The binder covered a surface of 6-carboxy-5,6,7,8-tetrahydropterin synthase where a short helix with hydrophobic side chains lay beside strands and histidine-rich loops. The binder was a 74-residue minibinder that met this surface mainly through its first helix.

Target sequence: MLTITRKLEFDAGHRIPDHHSQCRNLHGHRYVLHITLEGDPHKKDGDSSNGMILDFSEVKRLAETHLVSHWDHAFLVYENDMPVRQFLDSLPNHKTVVLDRVPTAENLAQIAFDTLKDVYEGFYGNKLVLKSIRIYETPNCWAEVTADSVDVR

Starting binder sequence: GLSDEELEARAAVLAWSAMMALEAGEEEEDFGVANLSDEEFEKIIKLIAKQFFEDDPDDPEFKEMKSMFEEQRQ

Folding the sequences together gives this model.
């Protein structure tokens, strides 16, 4: 089995009311996303010599289109955080993403995994399968979701 | 006045908005700080330092952000 990993970056704001902030400062507001997919390199699928063998740029493009472009330069806000939502609504020209959970690294990683799993399944079928998502808040602090840790029952 | 929860919300949004403005070179964006009382402004500044600058009031980027807000209150 072959694994491939793509790195993406985005800048996002958020409020997490209950944290010990060694992982947080304005210098570290840039998130790094690692997307790991798994496939079988010995399959002979799609060998029509038309450039369908491998396009790792599509892995990145799909993640940009369906996830990263929505979060980049946005304030990520939990739907029940009304003081933040009300203040943002009072300001012009703010890009806001409303989430159904608090925007912790672990929750963002889970949302990213759930979203991109469906995207990659639709595009690749079973040829290349999402294995893990890792989101770094700082170089030293990250959360990771793997296919093996997800309860599919 | 603003409640403690409203002050925390504003602190987070203002820190984010100011950071985006500084990176884009748009330091003249109106952050809505002119209408805050002196007490509200001081509380928001302390919250920003606590949440984003490890309670270090001497951090150069914190000082730049604070100065930018103070200019809009004159």
């Amino acid at each position: 089995m072959l694994t491939i990993t793509r790195k993406l970056e985005f800048d996002a704001g958020h409020r997490i009311p209950d944290h010990h902030s060694q992982c947080r400062n304005l210098h570290g507001h840039r998130y790094v996303l690692h997307i790991t997919l798994e496939g079988d390199p010995h399959k002979k699928d799609g060998d029509s010599s038309n450039g369908m063998i491998l396009d790792f740029s599509e892995v990145k493009r799909l993640a940009e289109t369906h996830l990263v472009s929505h979060w980049d330069h946005a304030f990520l806000v939990y739907e029940n955080d009304m003081p933040v939502r009300q203040f943002l609504d009072s300001l012009p020209n703010h890009k806001t993403v409303v989430l159904d959970r608090v925007p912790t690294a672990e929750n963002l990683a889970q949302i990213a995994f759930d979203t991109l799993k469906d995207v990659y399944e639709g595009f690749y079928g079973n040829k290349l399968v999402l294995k893990s998502i890792r989101i770094y808040e700082t170089p030293n602090c990250w959360a990771e979701v793997t296919a093996d840790s997800v309860d599919v029952r | 006045g603003l409640s403690d929860e409203e002050l925390e919300a504003r602190a987070a949004v203002l820190a984010w908005s100011a950071m985006m403005a500084l990176e884009a070179g748009e330091e003249e964006e109106d952050f809505g700080v002119a209408n805050l009382s002196d007490e509200e402004f001081e509380k928001i500044i302390k919250l920003i330092a606590k949440q984003f600058f490890e309670d270090d009031p001497d951090d150069p980027e914190f000082k730049e952000m604070k100065s930018m807000f103070e200019e809009q209150r004159q």

All structures and outcomes here were computed, and none was confirmed by experiment. A script chose the edits, and each variant was built on, and compared with, the best design so far, called the incumbent.

Arg10Tyr ranked lower than the starting design. In the binder's first helix, Arg10 had packed against Phe87 of the target's helix, and tyrosine did the same, but the binder's Leu14 lost its own contact with that ring. A rigid aromatic side chain may have shared Phe87 with its neighbor less easily than the flexible arginine did. Arg10 was retained.

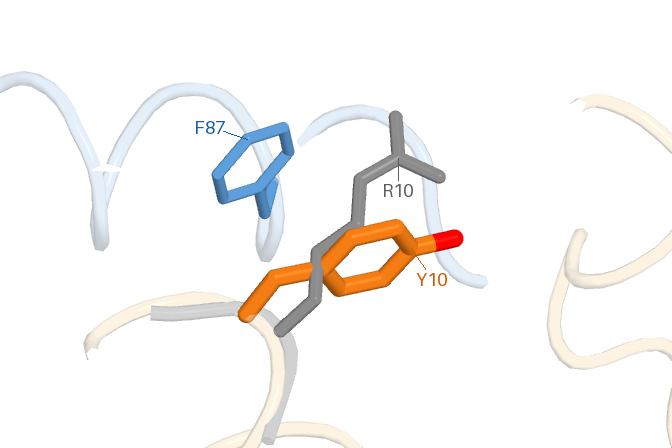
Arg10Tyr is shown beside the target's Phe87, with the old side chain in gray, the new one in orange and target residues in blue. The close-ups each come from a single predicted structure, whose polar contacts are dashed; the text goes by what most predictions agree on, which may be fewer bonds.

Val13Trp underperformed by a wide margin in silico. Val13, one turn further along the helix, had rested against the target's Phe75, Phe87 and Leu88. With tryptophan there, the binder could not be placed on the target with confidence, so no new contacts could be read. The likely cause was size, since a hydrophobic recess that suits valine may have no room for an indole. The edit was dropped.

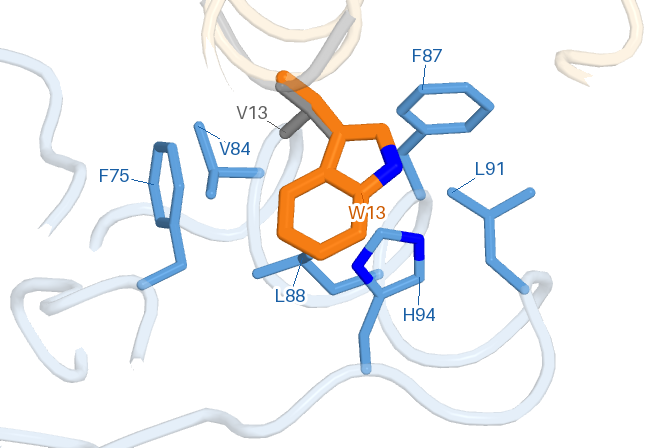
Val13Trp is laid onto the earlier design's pose, among the target's Phe75, Val84, Phe87, Leu88, Leu91 and His94.

With Phe52Tyr, the modelled interface improved. Phe52, in the binder's second helix, had made a backbone-to-backbone hydrogen bond with the target's Leu26, whereas tyrosine packed against the adjacent Asn25. The added hydroxyl makes the ring more polar, which plausibly suited a loop bearing an amide side chain, although no hydrogen bond from that hydroxyl to the target was seen. This variant became the incumbent.

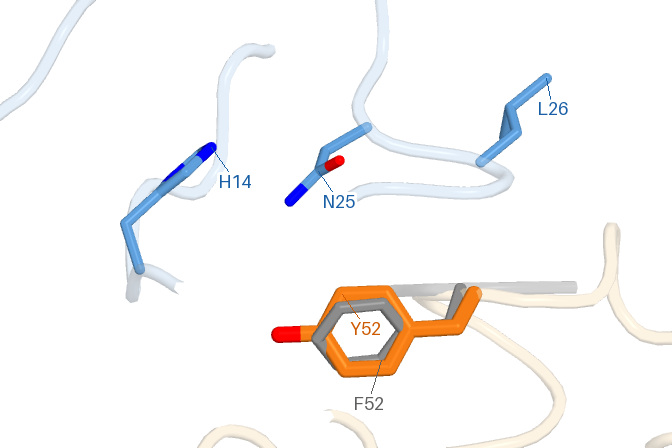
Phe52Tyr is shown with the target's His14, Asn25 and Leu26.

Phe31Leu left the ranking essentially unchanged. From a binder loop, Phe31 had only grazed the target's Phe87 and Leu91, while leucine settled against Leu91. The binder's Met19 and Phe53 also picked up packing on the target's Leu26, but its Leu14 came away from Phe87. These gains and losses may have cancelled, and the incumbent kept Phe31.

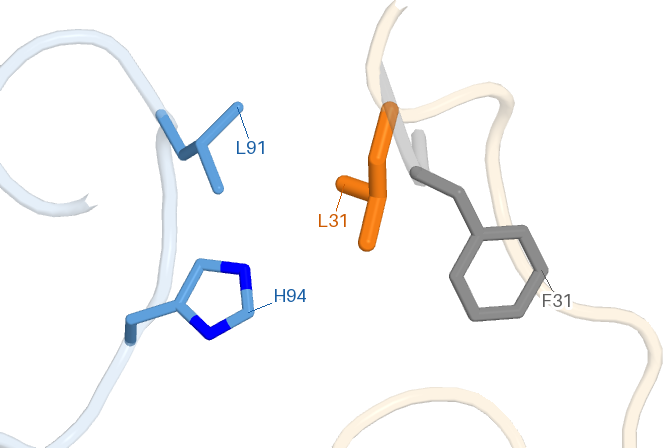
Phe31Leu is shown with the target's Leu91 and His94.

Gln51Asn ranked about level with the incumbent. Gln51, in the second helix, had been at the fringe of the target's Asn25 and Leu26, and the shorter amide formed a hydrogen bond to the target's His19. Elsewhere, the binder's Met19 gained packing on the target's His29, and its Met20 lost contact with the target's His73. A hydrogen bond at an exposed edge competes with water, which could explain why it brought no net benefit. Gln51 stayed.

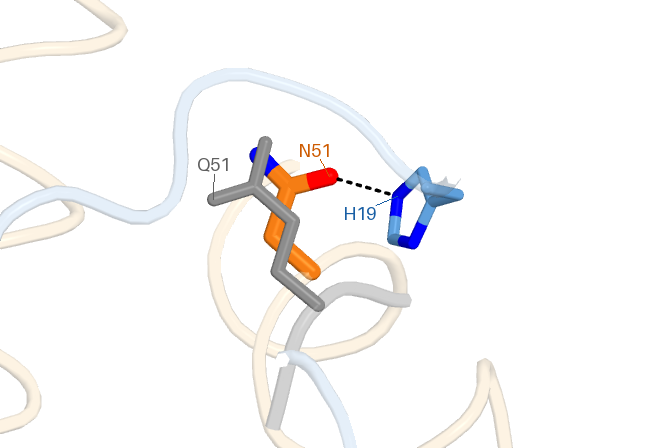
Gln51Asn is shown with the target's His19.

Val13Trp, now made on the incumbent carrying Tyr52, again ranked far worse. Valine's packing against the target's Phe75, Phe87 and Leu88 once more gave way to a complex with no reliable placement. The change in the second helix had not made tryptophan tolerable, consistent with a local shortage of space around the binder's position 13. Valine was kept.

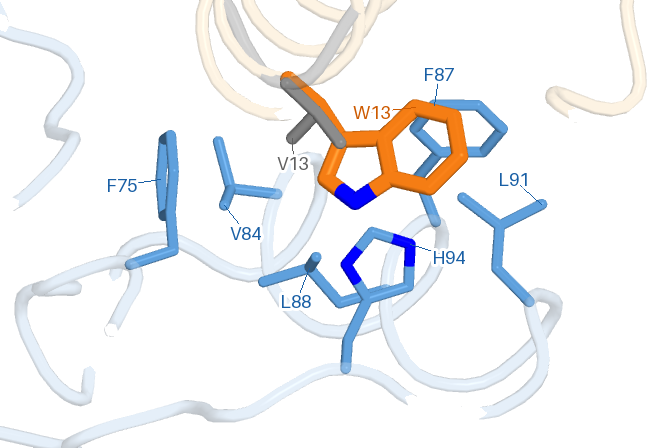
Val13Trp is overlaid on the earlier design's pose, with the target's Phe75, Val84, Phe87, Leu88, Leu91 and His94.

Glu5His underperformed in silico. Near the start of the first helix, Glu5 had packed on the target's Pro83, whereas histidine only brushed Pro83 and the target's Arg15. The edit gave up that packing and also removed a negative charge from the vicinity of an arginine. Either loss could have mattered, as the largely neutral imidazole appeared to supply nothing in return. The edit was not carried forward.

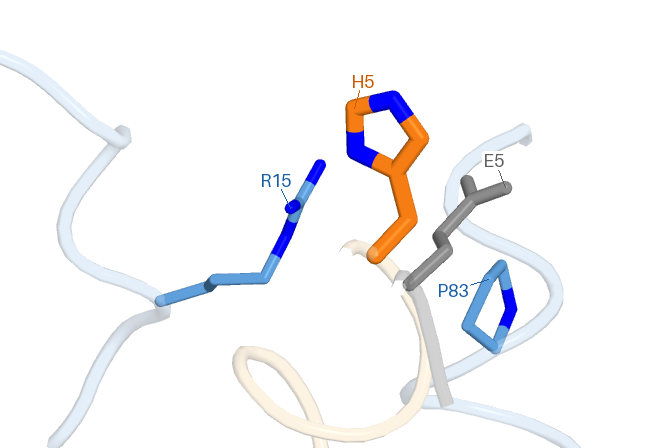
Glu5His is shown with the target's Arg15 and Pro83.

Glu5Asp ranked higher than the incumbent. In place of glutamate's packing on the target's Pro83, aspartate formed a salt bridge with the target's Arg15 and a backbone hydrogen bond to the same residue. The charge was the same and the side chain one methylene shorter, so the gain probably came from holding the carboxylate at a better distance from the arginine. The new incumbent carried Glu5Asp + Phe52Tyr.

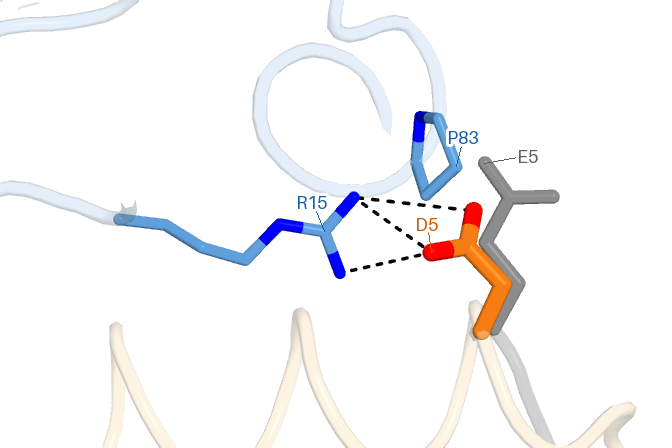
Glu5Asp is shown with the target's Arg15 and Pro83.

Trp16Phe made no appreciable difference to the modelled interface. Trp16, in the middle of the first helix, had lain across the target's Asp11, Ala12, Gly13, His29, His73, Ala74 and Phe75, and phenylalanine reached all the same residues. This suggested that a flat aromatic face mattered more here than the indole's extra size or its hydrogen-bond donor. With nothing gained, tryptophan remained.

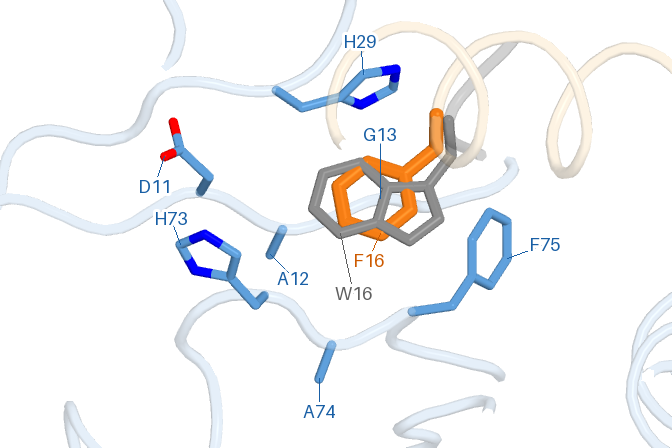
Trp16Phe is shown with the target's Asp11, Ala12, Gly13, His29, His73, Ala74 and Phe75.

On Ala9Leu, the modelled interface deteriorated sharply. The methyl group of Ala9 had fitted against the target's Pro83 and Val84, where the binder's first helix met the target's helix. The leucine variant yielded no trustworthy arrangement of the two chains. Leucine is both hydrophobic and a good helix former, so its bulk was the probable problem, holding apart surfaces that alanine had let approach closely. Ala9 was retained.

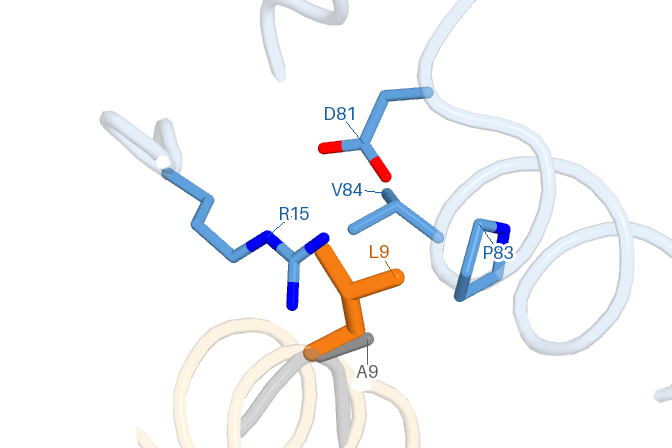
Ala9Leu is laid onto the earlier design's pose, with the target's Arg15, Asp81, Pro83 and Val84.

Glu61Gln neither raised nor lowered the ranking to any real extent. Glu61, in the binder's third helix, had formed a hydrogen bond with the target's His27, and glutamine preserved it. An amide can accept a hydrogen bond much as a carboxylate can, so this contact seemed not to depend on the charge. The incumbent was unchanged.

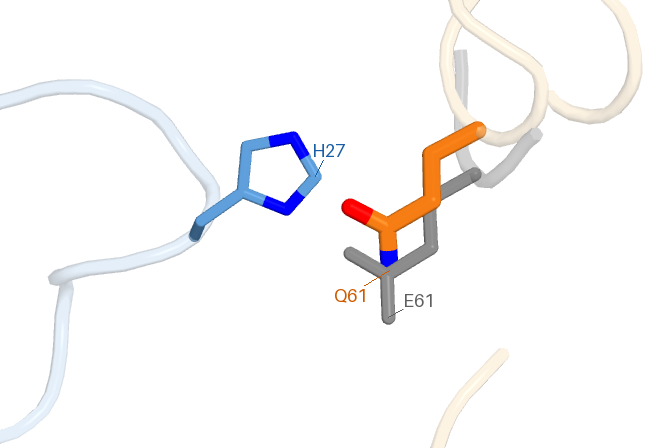
Glu61Gln is shown with the target's His27.

Ala12Pro ranked worse. The binder's Ala12 had packed on the target's Arg15, and proline kept that contact and also reached the target's Phe75, while the binder's Met19 gained packing on the target's His29. However, the binder's Asp5 lost both its salt bridge and its backbone hydrogen bond with Arg15. Proline lacks the amide hydrogen needed within a helix, and it may have bent the first helix enough to displace Asp5. Alanine stayed despite the extra packing.

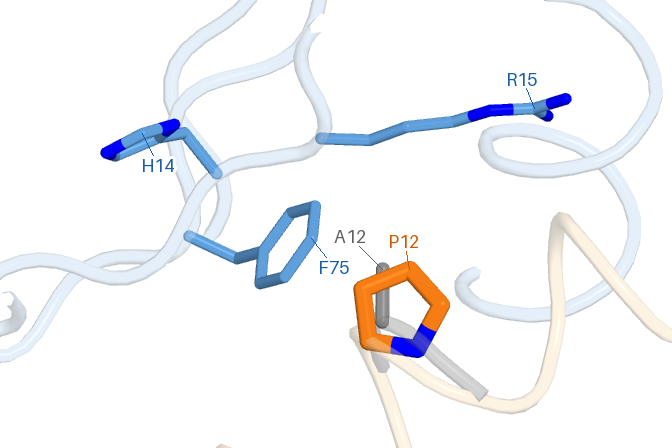
Ala12Pro is shown with the target's His14, Arg15 and Phe75.

Asp30Asn outperformed the incumbent in silico. This binder loop residue packed on the target's Pro92 both before and after the edit, so the contacts did not explain the gain. One possibility was that a neutral amide sat more comfortably than a carboxylate against the nonpolar proline ring, particularly after a run of glutamates in the binder. Asn30 joined Asp5 and Tyr52 in the incumbent.

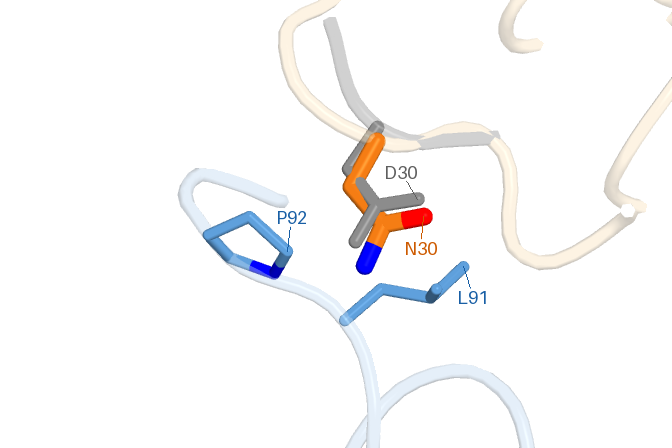
Asp30Asn is shown with the target's Leu91 and Pro92.

Gln51Asn, repeated on this newer incumbent, again left the ranking about where it was. Glutamine had only skimmed the target's His19, Arg24 and Asn25, and asparagine made just a faint contact with Arg24, without its earlier hydrogen bond to His19. The binder's Glu29 gained a hydrogen bond to the target's Asn93. Shifting contacts with a steady outcome suggested that position 51 contributed little with either amide, and the edit was set aside.

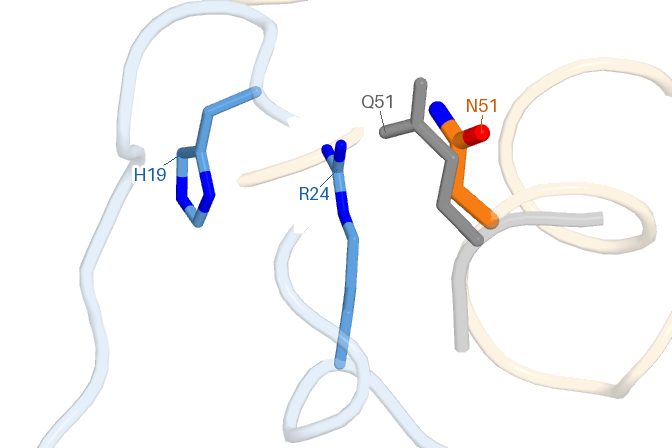
Gln51Asn is shown with the target's His19 and Arg24.

Asp5Leu ranked far lower than the incumbent. The salt bridge and backbone hydrogen bond with the target's Arg15 disappeared, and leucine made only glancing contact with Arg15 and the target's Pro83. The binder's Met19 and Glu61 gained packing and a hydrogen bond, respectively, at the target's His27, without making up the loss. Leucine resembles aspartate in branching but has no charge, so together with the glutamate and histidine results this pointed to a preference for a short acidic side chain. Asp5 was kept.

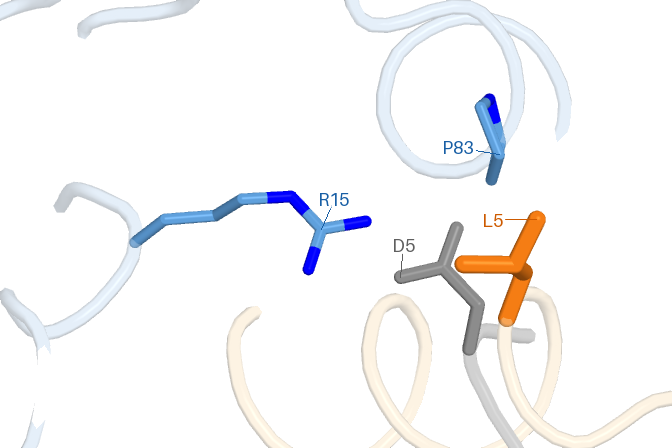
Asp5Leu is shown with the target's Arg15 and Pro83.

Ser17Thr ranked on a par with the incumbent. Ser17, in the first helix, had been only just in reach of the target's His94, and threonine held no consistent contact with the target. The binder's Gln51 gained a backbone hydrogen bond to the target's Arg24. Position 17 appeared too lightly engaged for an added methyl group to matter, and serine remained.

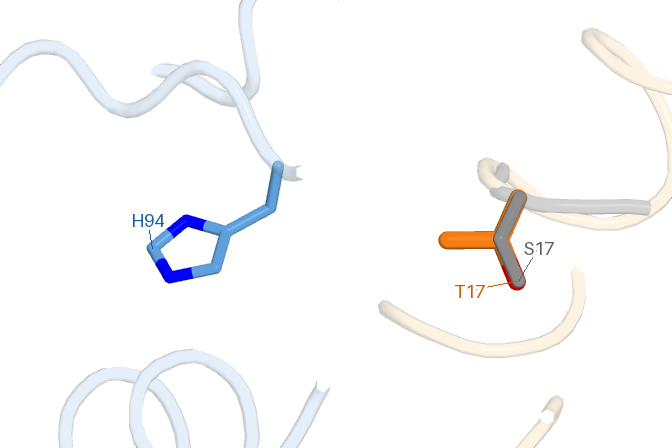
Ser17Thr is shown with the target's His94.

The best design overall carried Glu5Asp + Asp30Asn + Phe52Tyr. It ranked far higher than the starting design, and its interface was predicted with confidence.

Final binder sequence: GLSDDELEARAAVLAWSAMMALEAGEEEENFGVANLSDEEFEKIIKLIAKQYFEDDPDDPEFKEMKSMFEEQRQ

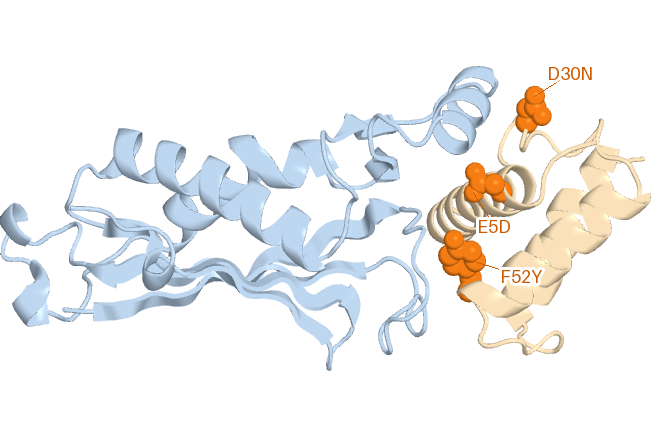
The whole final complex is shown with the target in pale blue, the binder in pale orange and the side chains changed by Glu5Asp + Asp30Asn + Phe52Tyr as orange spheres.

For this target, the predictions favored a closely fitted first helix with a short acid at binder position 5 to pair with the target's Arg15. They favored small side chains at the tight points: Ala9 against the target's Pro83 and Val84, the binder's Ala12 against Arg15, and Val13 against the target's Phe75, Phe87 and Leu88. Position 16 accepted either tryptophan or phenylalanine over the target's strands and its His29 and His73, while the binder's Arg10 and Leu14 shared the target's Phe87.

Beyond that helix, the predictions preferred asparagine to aspartate at binder position 30, beside the target's Pro92. They also preferred tyrosine to phenylalanine at position 52, although its packing on the target's Asn25 was not among the final design's main contacts. The substitutions tried at binder positions 17, 31, 51 and 61 made little difference. The changes the models disfavored were bulk at positions 9 and 13, loss of the acid at position 5, tyrosine at position 10 and proline at position 12.